# Ranking variants of a minibinder against a DUF5615 domain-containing protein

The target was a DUF5615 domain-containing protein from Actinomycetota.

Target sequence: MRLLLDEMIGAVVAEQLRKRGHDVVAVQDRGQAHLRGADDCVVLSHAHDERRAVVSDNVPDFFRCHQRRIEAGLSHHGLLFFTNDTFPRHRHDLFVGQVIAALERALQASPQDDGSGWVRWLT

Starting binder sequence: SLFQELFAAARKKLRRMDLSDPPRVLRQMIEFTERFLRANGVHDPEEIQLHKNLVVQLARQFIRDN

The two are predicted to dock like this:
Amino acid sequence: MRLLLDEMIGAVVAEQLRKRGHDVVAVQDRGQAHLRGADDCVVLSHAHDERRAVVSDNVPDFFRCHQRRIEAGLSHHGLLFFTNDTFPRHRHDLFVGQVIAALERALQASPQDDGSGWVRWLT
Amino acid sequence: SLFQELFAAARKKLRRMDLSDPPRVLRQMIEFTERFLRANGVHDPEEIQLHKNLVVQLARQFIRDN
């Protein structure tokens, strides 16, 4: 499974996952500057073209994009959602480590159905 | 945000529910979502339906994982 981390997830998360052997890019990476400030549906379309699942906490906006794609007969390579309840917000230093651990579990747990347009929640 | 509060409440509700009848769980979570949104001033049918669909996805995953 290949990931695209949305803008609220720092480039350090992608860097750490790459060091662990995962194919992960972030909107905040230097090579992804064309996605900074882009509409969520543009981000999802780009992730589809690169066969990446999108990781984000901007849940309603990406879910609208997902529904529009399905209604248009299109698909995508996955949405991984989280909320504030997924990762405790009282310690900023813990957030990065918790996101890395959760994403690595997701990457290890399942062969993803490529291009199925799945939606899942990080735990 | 109101969405964050909805999902926190939905997870709490799911953790306390008997999951042995998935259709009943999904129906109850749909009803919970509408009541929650209306109680917080959201009345737009499209917004309510969007969040119902999201809570259904959450509930289905929760049932599968438990």

All structures and binding outcomes here were computed, and none was measured in an experiment.

## L50→E

Once L50→E was introduced, the predicted interaction with the target weakened sharply. The leucine, on the binder's third helix, had rested against the target's P60, F63 and R64. With glutamate there, the binder could not be placed reliably. Although the target's R64 offered an opposite charge, putting a carboxylate against proline and phenylalanine probably cost more than any pairing could repay. The starting sequence remained the working design.

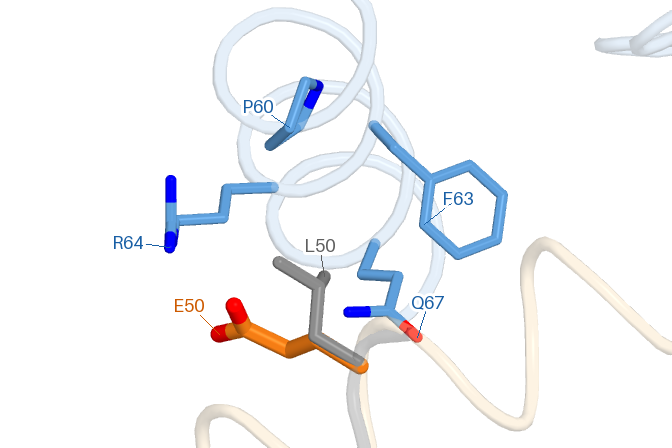
L50→E laid onto the earlier design's pose, with the old side chain in gray, the new one in orange and target residues P60, F63, R64 and Q67 in blue. Only one of the repeated predictions is pictured each time, with dashes for its possible hydrogen bonds; the text follows the consensus of the predictions, so the two can differ.

## F3→I

All told, the F3→I mutant was predicted to bind the target more weakly. From the binder's first helix, the phenylalanine had touched the target's V59, P60 and W121. The mutant gave no trustworthy pose, so its contacts were unknown. Isoleucine is also hydrophobic, but it may have been too short to cover the same surface as the ring. F3 stayed.

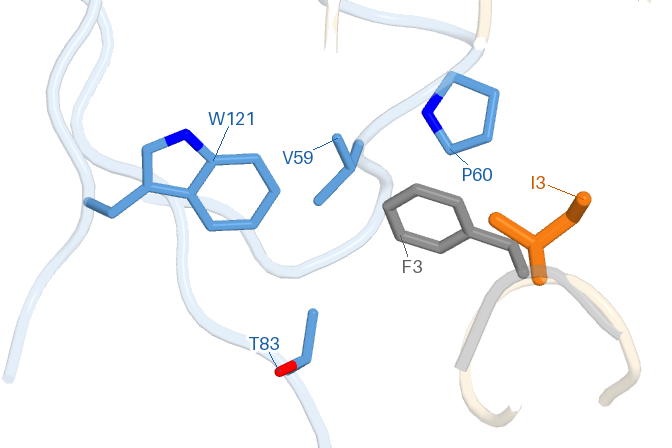
F3→I beside the target's V59, P60, T83 and W121.

## Q4→L

Mutant Q4→L behaved as a poorer binder in the prediction. This first-helix glutamine had lain against the target's T83 and N84 and formed a hydrogen bond to the N84 backbone. No dependable binding arrangement emerged with leucine. Its side chain cannot form hydrogen bonds, which plausibly made it a poor match for this polar spot, and the change was dropped.

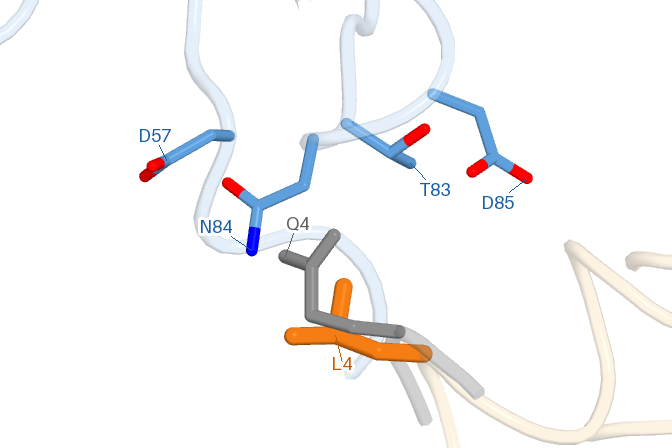
Q4→L with target residues D57, T83, N84 and D85.

## L50→Y

With L50→Y present, the binder's modelled hold on the target loosened greatly. Where leucine had fitted against the target's P60, F63 and R64, tyrosine left the binding geometry unresolved. An aromatic ring can be a good neighbor for proline and phenylalanine, but this one was perhaps too long and rigid for the space, and its hydroxyl would have needed a partner. The working design kept its leucine.

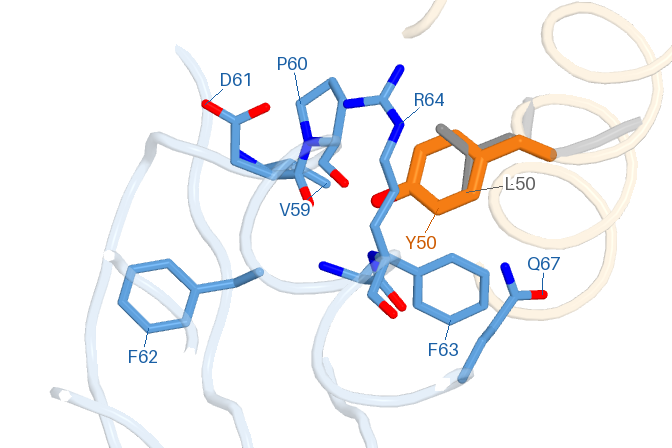
L50→Y superimposed on the earlier design's pose, among target residues including V59, P60, F63, R64 and Q67.

## E47→D

Once E47→D was made, the computed interaction persisted essentially unaltered. Glutamate on the binder's third helix had formed a salt bridge with the target's R64, and aspartate did the same. The long, flexible arginine could presumably meet either acid, so the shorter side chain made little difference. E47 was retained.

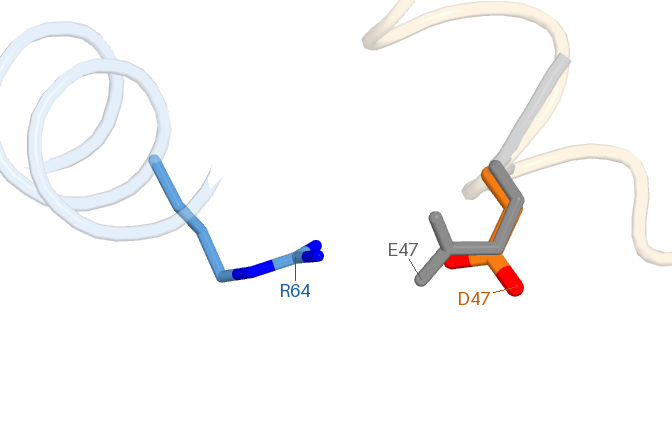
E47→D next to the target's R64.

## L50→S

Overall, the L50→S mutant was expected to bind far more weakly, and it yielded no credible complex. Serine is small and polar, so it probably left bare much of the target surface that leucine had covered at P60, F63 and R64. Since it added neither charge nor bulk, the result suggested that losing the leucine's packing was damaging in itself. The change was not kept.

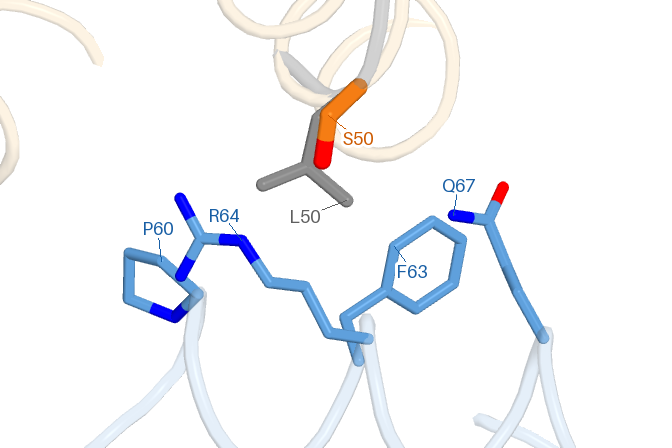
L50→S placed on the earlier design's pose, with target residues P60, F63, R64 and Q67.

## Q57→S

Mutant Q57→S came out as a much improved binder in the prediction. The glutamine, on the third helix, had leaned on the target's F63, whereas serine formed a hydrogen bond with the target's W121. A short hydroxyl-bearing side chain seemed to suit this spot, supplying a polar partner for the tryptophan while taking little room beside the aromatic rings. Q57→S became part of the working design.

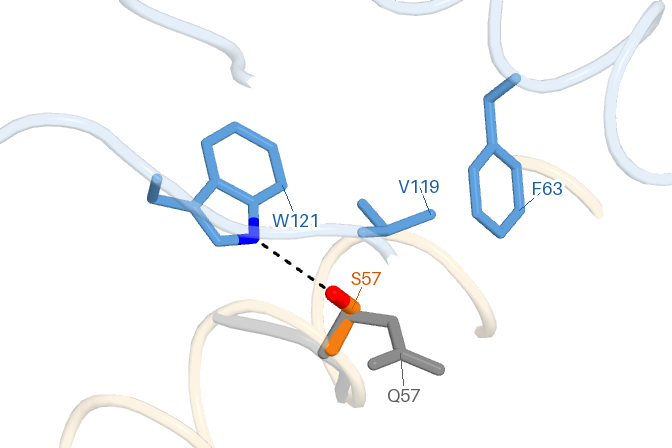
Q57→S near the target's F63, V119 and W121.

## F7→M

With F7→M in place, the binder's predicted hold tightened. In the working design, this first-helix phenylalanine had contacted the target's V59, T83 and W121. Methionine kept T83 and W121 but gave up V59, while the binder's F3 gained a contact with the target's T83. A slimmer, more flexible side chain may have let the helix settle more comfortably. The change was carried forward alongside S57.

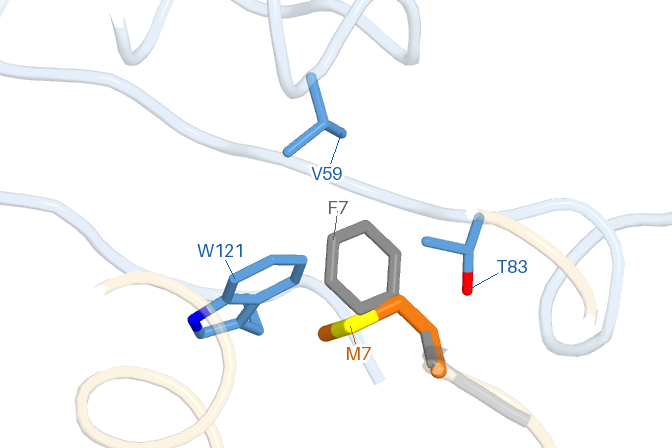
F7→M with target residues V59, T83 and W121.

## A8→T

After A8→T was introduced, the modelled interaction stayed about as strong as before. The first-helix alanine had touched the target's D85, and threonine preserved that contact while adding a hydrogen bond to it. The new bond possibly just replaced ones that both groups would otherwise make with water. The working design kept A8.

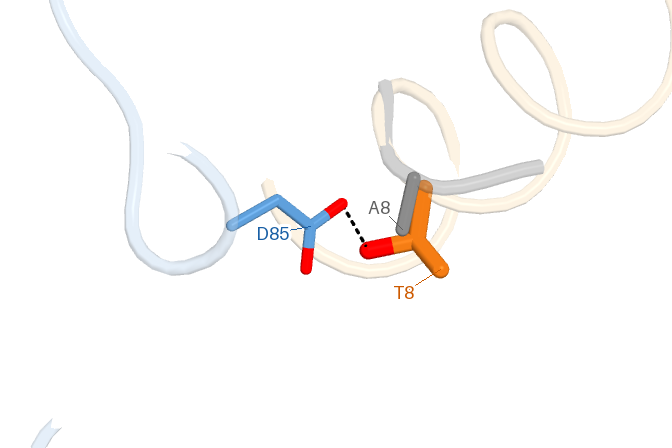
A8→T beside the target's D85.

## S57→D

All told, the S57→D mutant bound far more weakly in the calculation. The binder's serine had both touched the target's W121 and hydrogen-bonded to it, but with aspartate no reliable pose was found. Aspartate is also short and polar, so its charge was the likely problem: a carboxylate is costly to strip of water beside aromatic side chains. S57 remained.

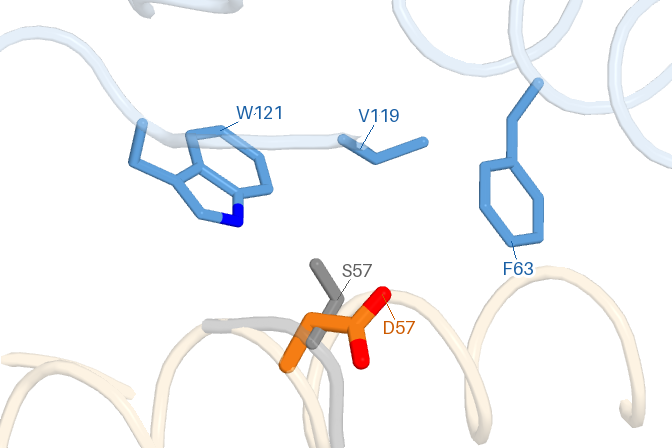
S57→D with the target's F63, V119 and W121.

## L50→K

Mutant L50→K behaved as a severely compromised binder in the prediction. In the working design, L50 had lain against the target's F63 and R64, and the lysine version could not be positioned with any certainty. Its positive charge may have been repelled by that arginine. Given that glutamate, tyrosine and serine had also fared badly, however, the simpler reading was a need for a compact, nonpolar side chain. Leucine stayed.

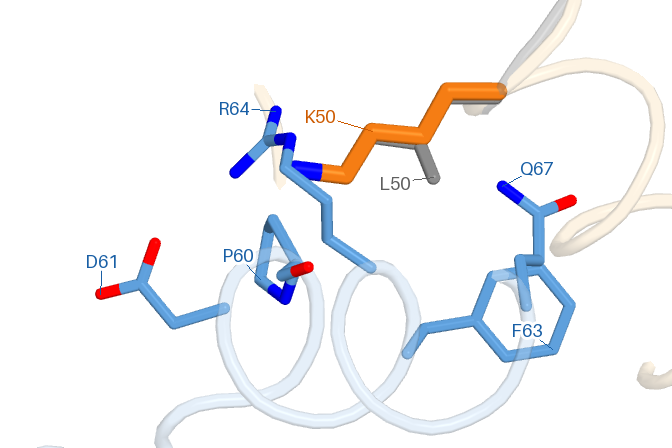
L50→K overlaid on the earlier design's pose, with target residues P60, D61, F63, R64 and Q67.

## Q4→K

When Q4→K was present, the binder's computed grip loosened. Lysine still touched the target's N84, but it lost glutamine's hydrogen bond to that residue's backbone and its contact with the target's T83. The binder's M7 also came away from T83. Together with the leucine result, this suggested that the glutamine amide helped seat the first helix, and Q4 was kept.

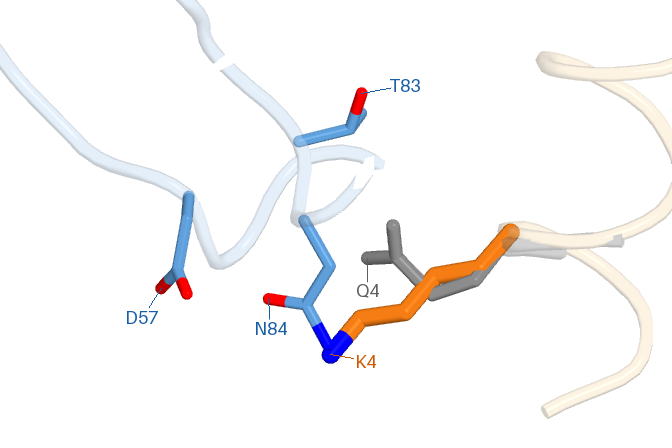
Q4→K near target residues D57, T83 and N84.

## S57→M

Once S57→M was introduced, the predicted interaction weakened. Methionine spread over the target's F63, V119 and W121, but the serine's hydrogen bond to W121 disappeared, as did the one between the binder's N53 and the target's Q67. The extra nonpolar contact apparently did not make up for them. Like the original glutamine, methionine may also have been too long for this position. The working design retained serine.

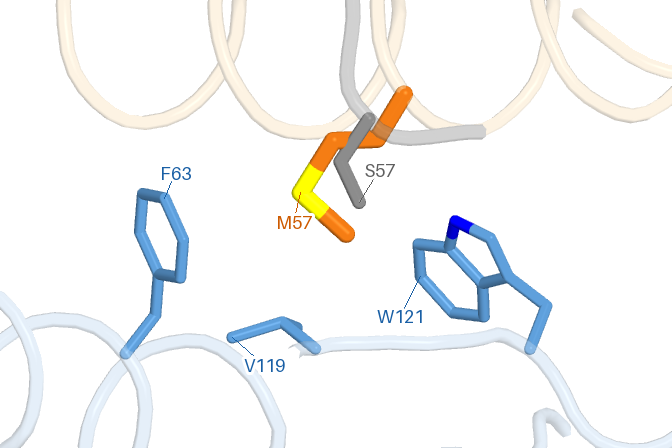
S57→M alongside the target's F63, V119 and W121.

## L54→I

Taken as a whole, the L54→I mutant was predicted to bind more strongly. Leucine on the third helix had contacted the target's V59, F63 and W121, and isoleucine reached P60 as well. Nearby, the binder's N53 gained packing against the target's Q67, and its S57 against the target's F63. On the first helix, F3 lost touch with the target's T83, and A8 with the target's D85.

Moving the side chain's branch closer to the backbone seemingly gave the third helix a snugger fit that outweighed those losses. I54 joined M7 and S57 in the working design.

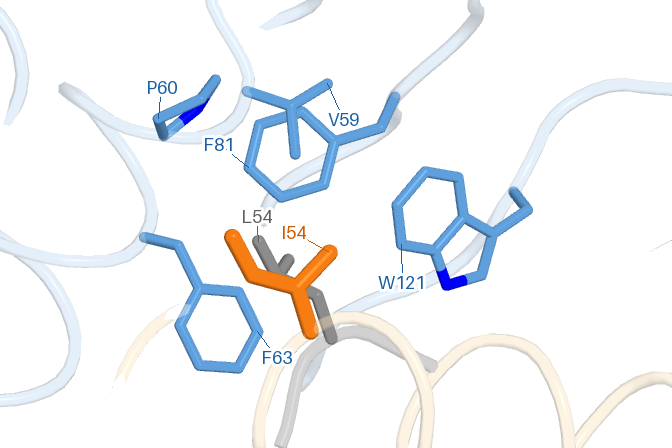
L54→I among target residues V59, P60, F63, F81 and W121.

## M7→I

Mutant M7→I was roughly equivalent to the working design in predicted binding. Methionine had touched the target's T83 and W121, while isoleucine reached only T83, and the binder's N53 no longer rested against the target's Q67. These losses did not explain the unchanged outcome, though the position evidently had some tolerance. M7 was left in place.

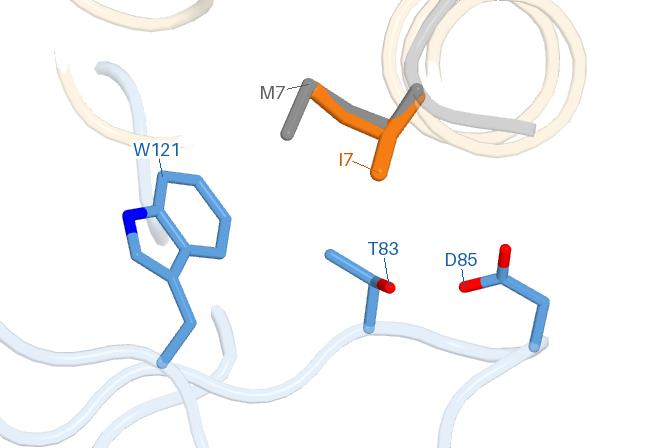
M7→I with the target's T83, D85 and W121.

## R11→K

With R11→K present, the binder's modelled hold stayed about the same. The first-helix arginine had hydrogen-bonded to the target's T83 and lain against D85 in a salt bridge. Lysine reproduced all of this and added a hydrogen bond to the target's T86. Either long, positively charged side chain appeared able to serve here, and R11 stayed.

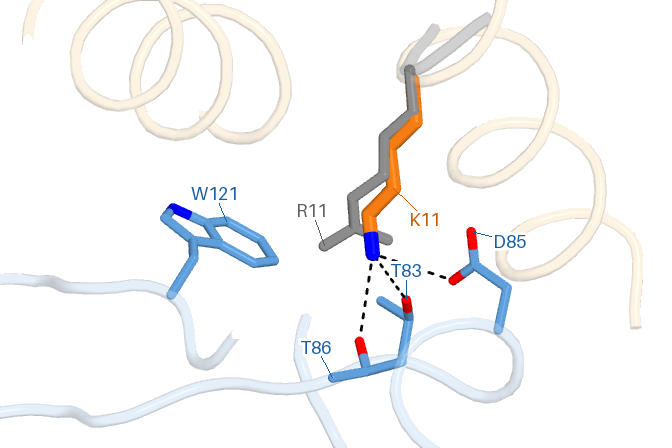
R11→K near target residues T83, D85, T86 and W121.

## Q61→L

Once Q61→L was made, the computed interaction weakened drastically. This third-helix glutamine had touched the target's W121 and formed a hydrogen bond to its backbone. Leucine kept the contact without the bond. Elsewhere, the binder's R11 lost its salt bridge to the target's D85, and its N53 lost packing against the target's Q67. Effects on both helices suggested that the backbone bond helped set the orientation of the whole binder. The change was discarded.

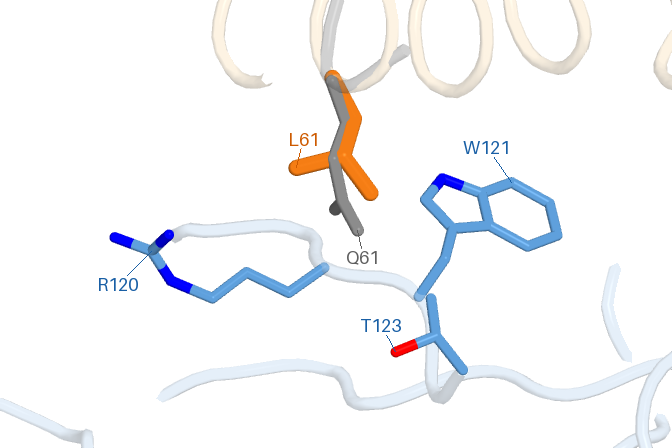
Q61→L beside the target's R120, W121 and T123.

## L58→F

All told, the L58→F mutant was predicted to bind about as well as the working design. Both side chains reached from the third helix to the target's W121, although the mutant lacked the hydrogen bond between the binder's R11 and the target's T83. There seemed to be room for a larger hydrophobic group but no net benefit from it, so L58 was kept.

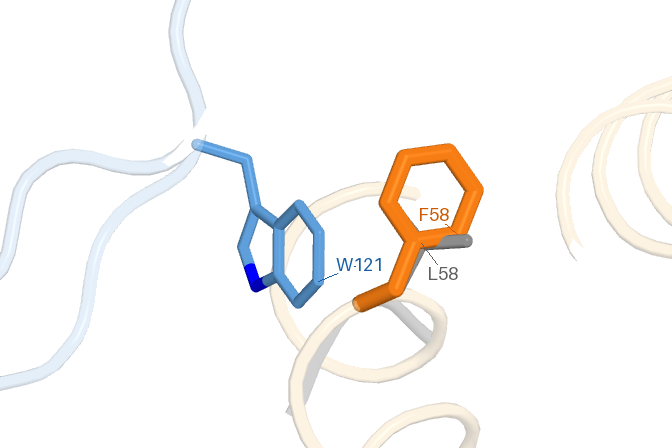
L58→F next to the target's W121.

## The design carrying F7→M/L54→I/Q57→S

The best design of the series was F7→M/L54→I/Q57→S. Its predicted binding was far better than that of the start, and its interface was modelled with confidence.

Final binder sequence: SLFQELMAAARKKLRRMDLSDPPRVLRQMIEFTERFLRANGVHDPEEIQLHKNIVVSLARQFIRDN

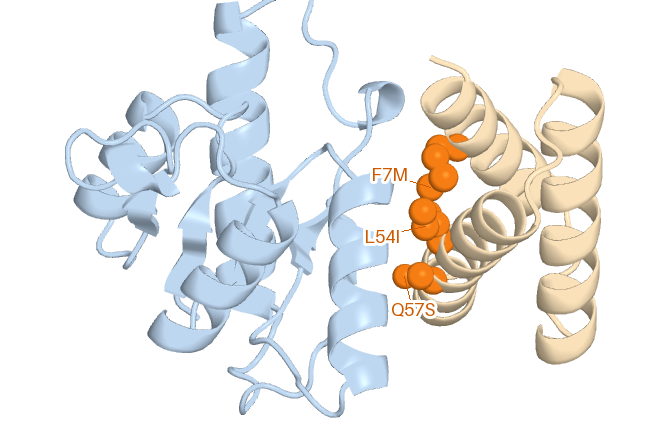
The whole final complex, with the target in pale blue, the binder in pale orange and the side chains changed by F7→M/L54→I/Q57→S as orange spheres.

## What this target wanted from a binder

The predictions favored well-fitted nonpolar side chains over the target's V59, P60, F63 and W121. Binder position 50 needed leucine, as the acidic, basic, small polar and aromatic replacements all did far worse. Isoleucine was preferred to leucine at 54, and phenylalanine to isoleucine at 3. At 7, methionine beat phenylalanine and isoleucine did about as well as methionine, while 58 accepted leucine or phenylalanine.

Around that core, the predictions favored neutral hydrogen-bonding groups: a small serine at binder position 57 for the target's W121, and glutamines at 4 and 61 for the target backbone at N84 and W121. The binder's N53 also bonded to the target's Q67, though it was never varied. The salt bridges tolerated swaps that kept the charge, with either acid at binder position 47 facing the target's R64, and arginine or lysine at 11 facing the target's D85.

The changes to avoid were charges at binder positions 50 or 57, a long side chain at 57, and the loss of either backbone-binding glutamine. Extra hydrogen bonds from binder positions 8 and 11 brought no clear predicted gain.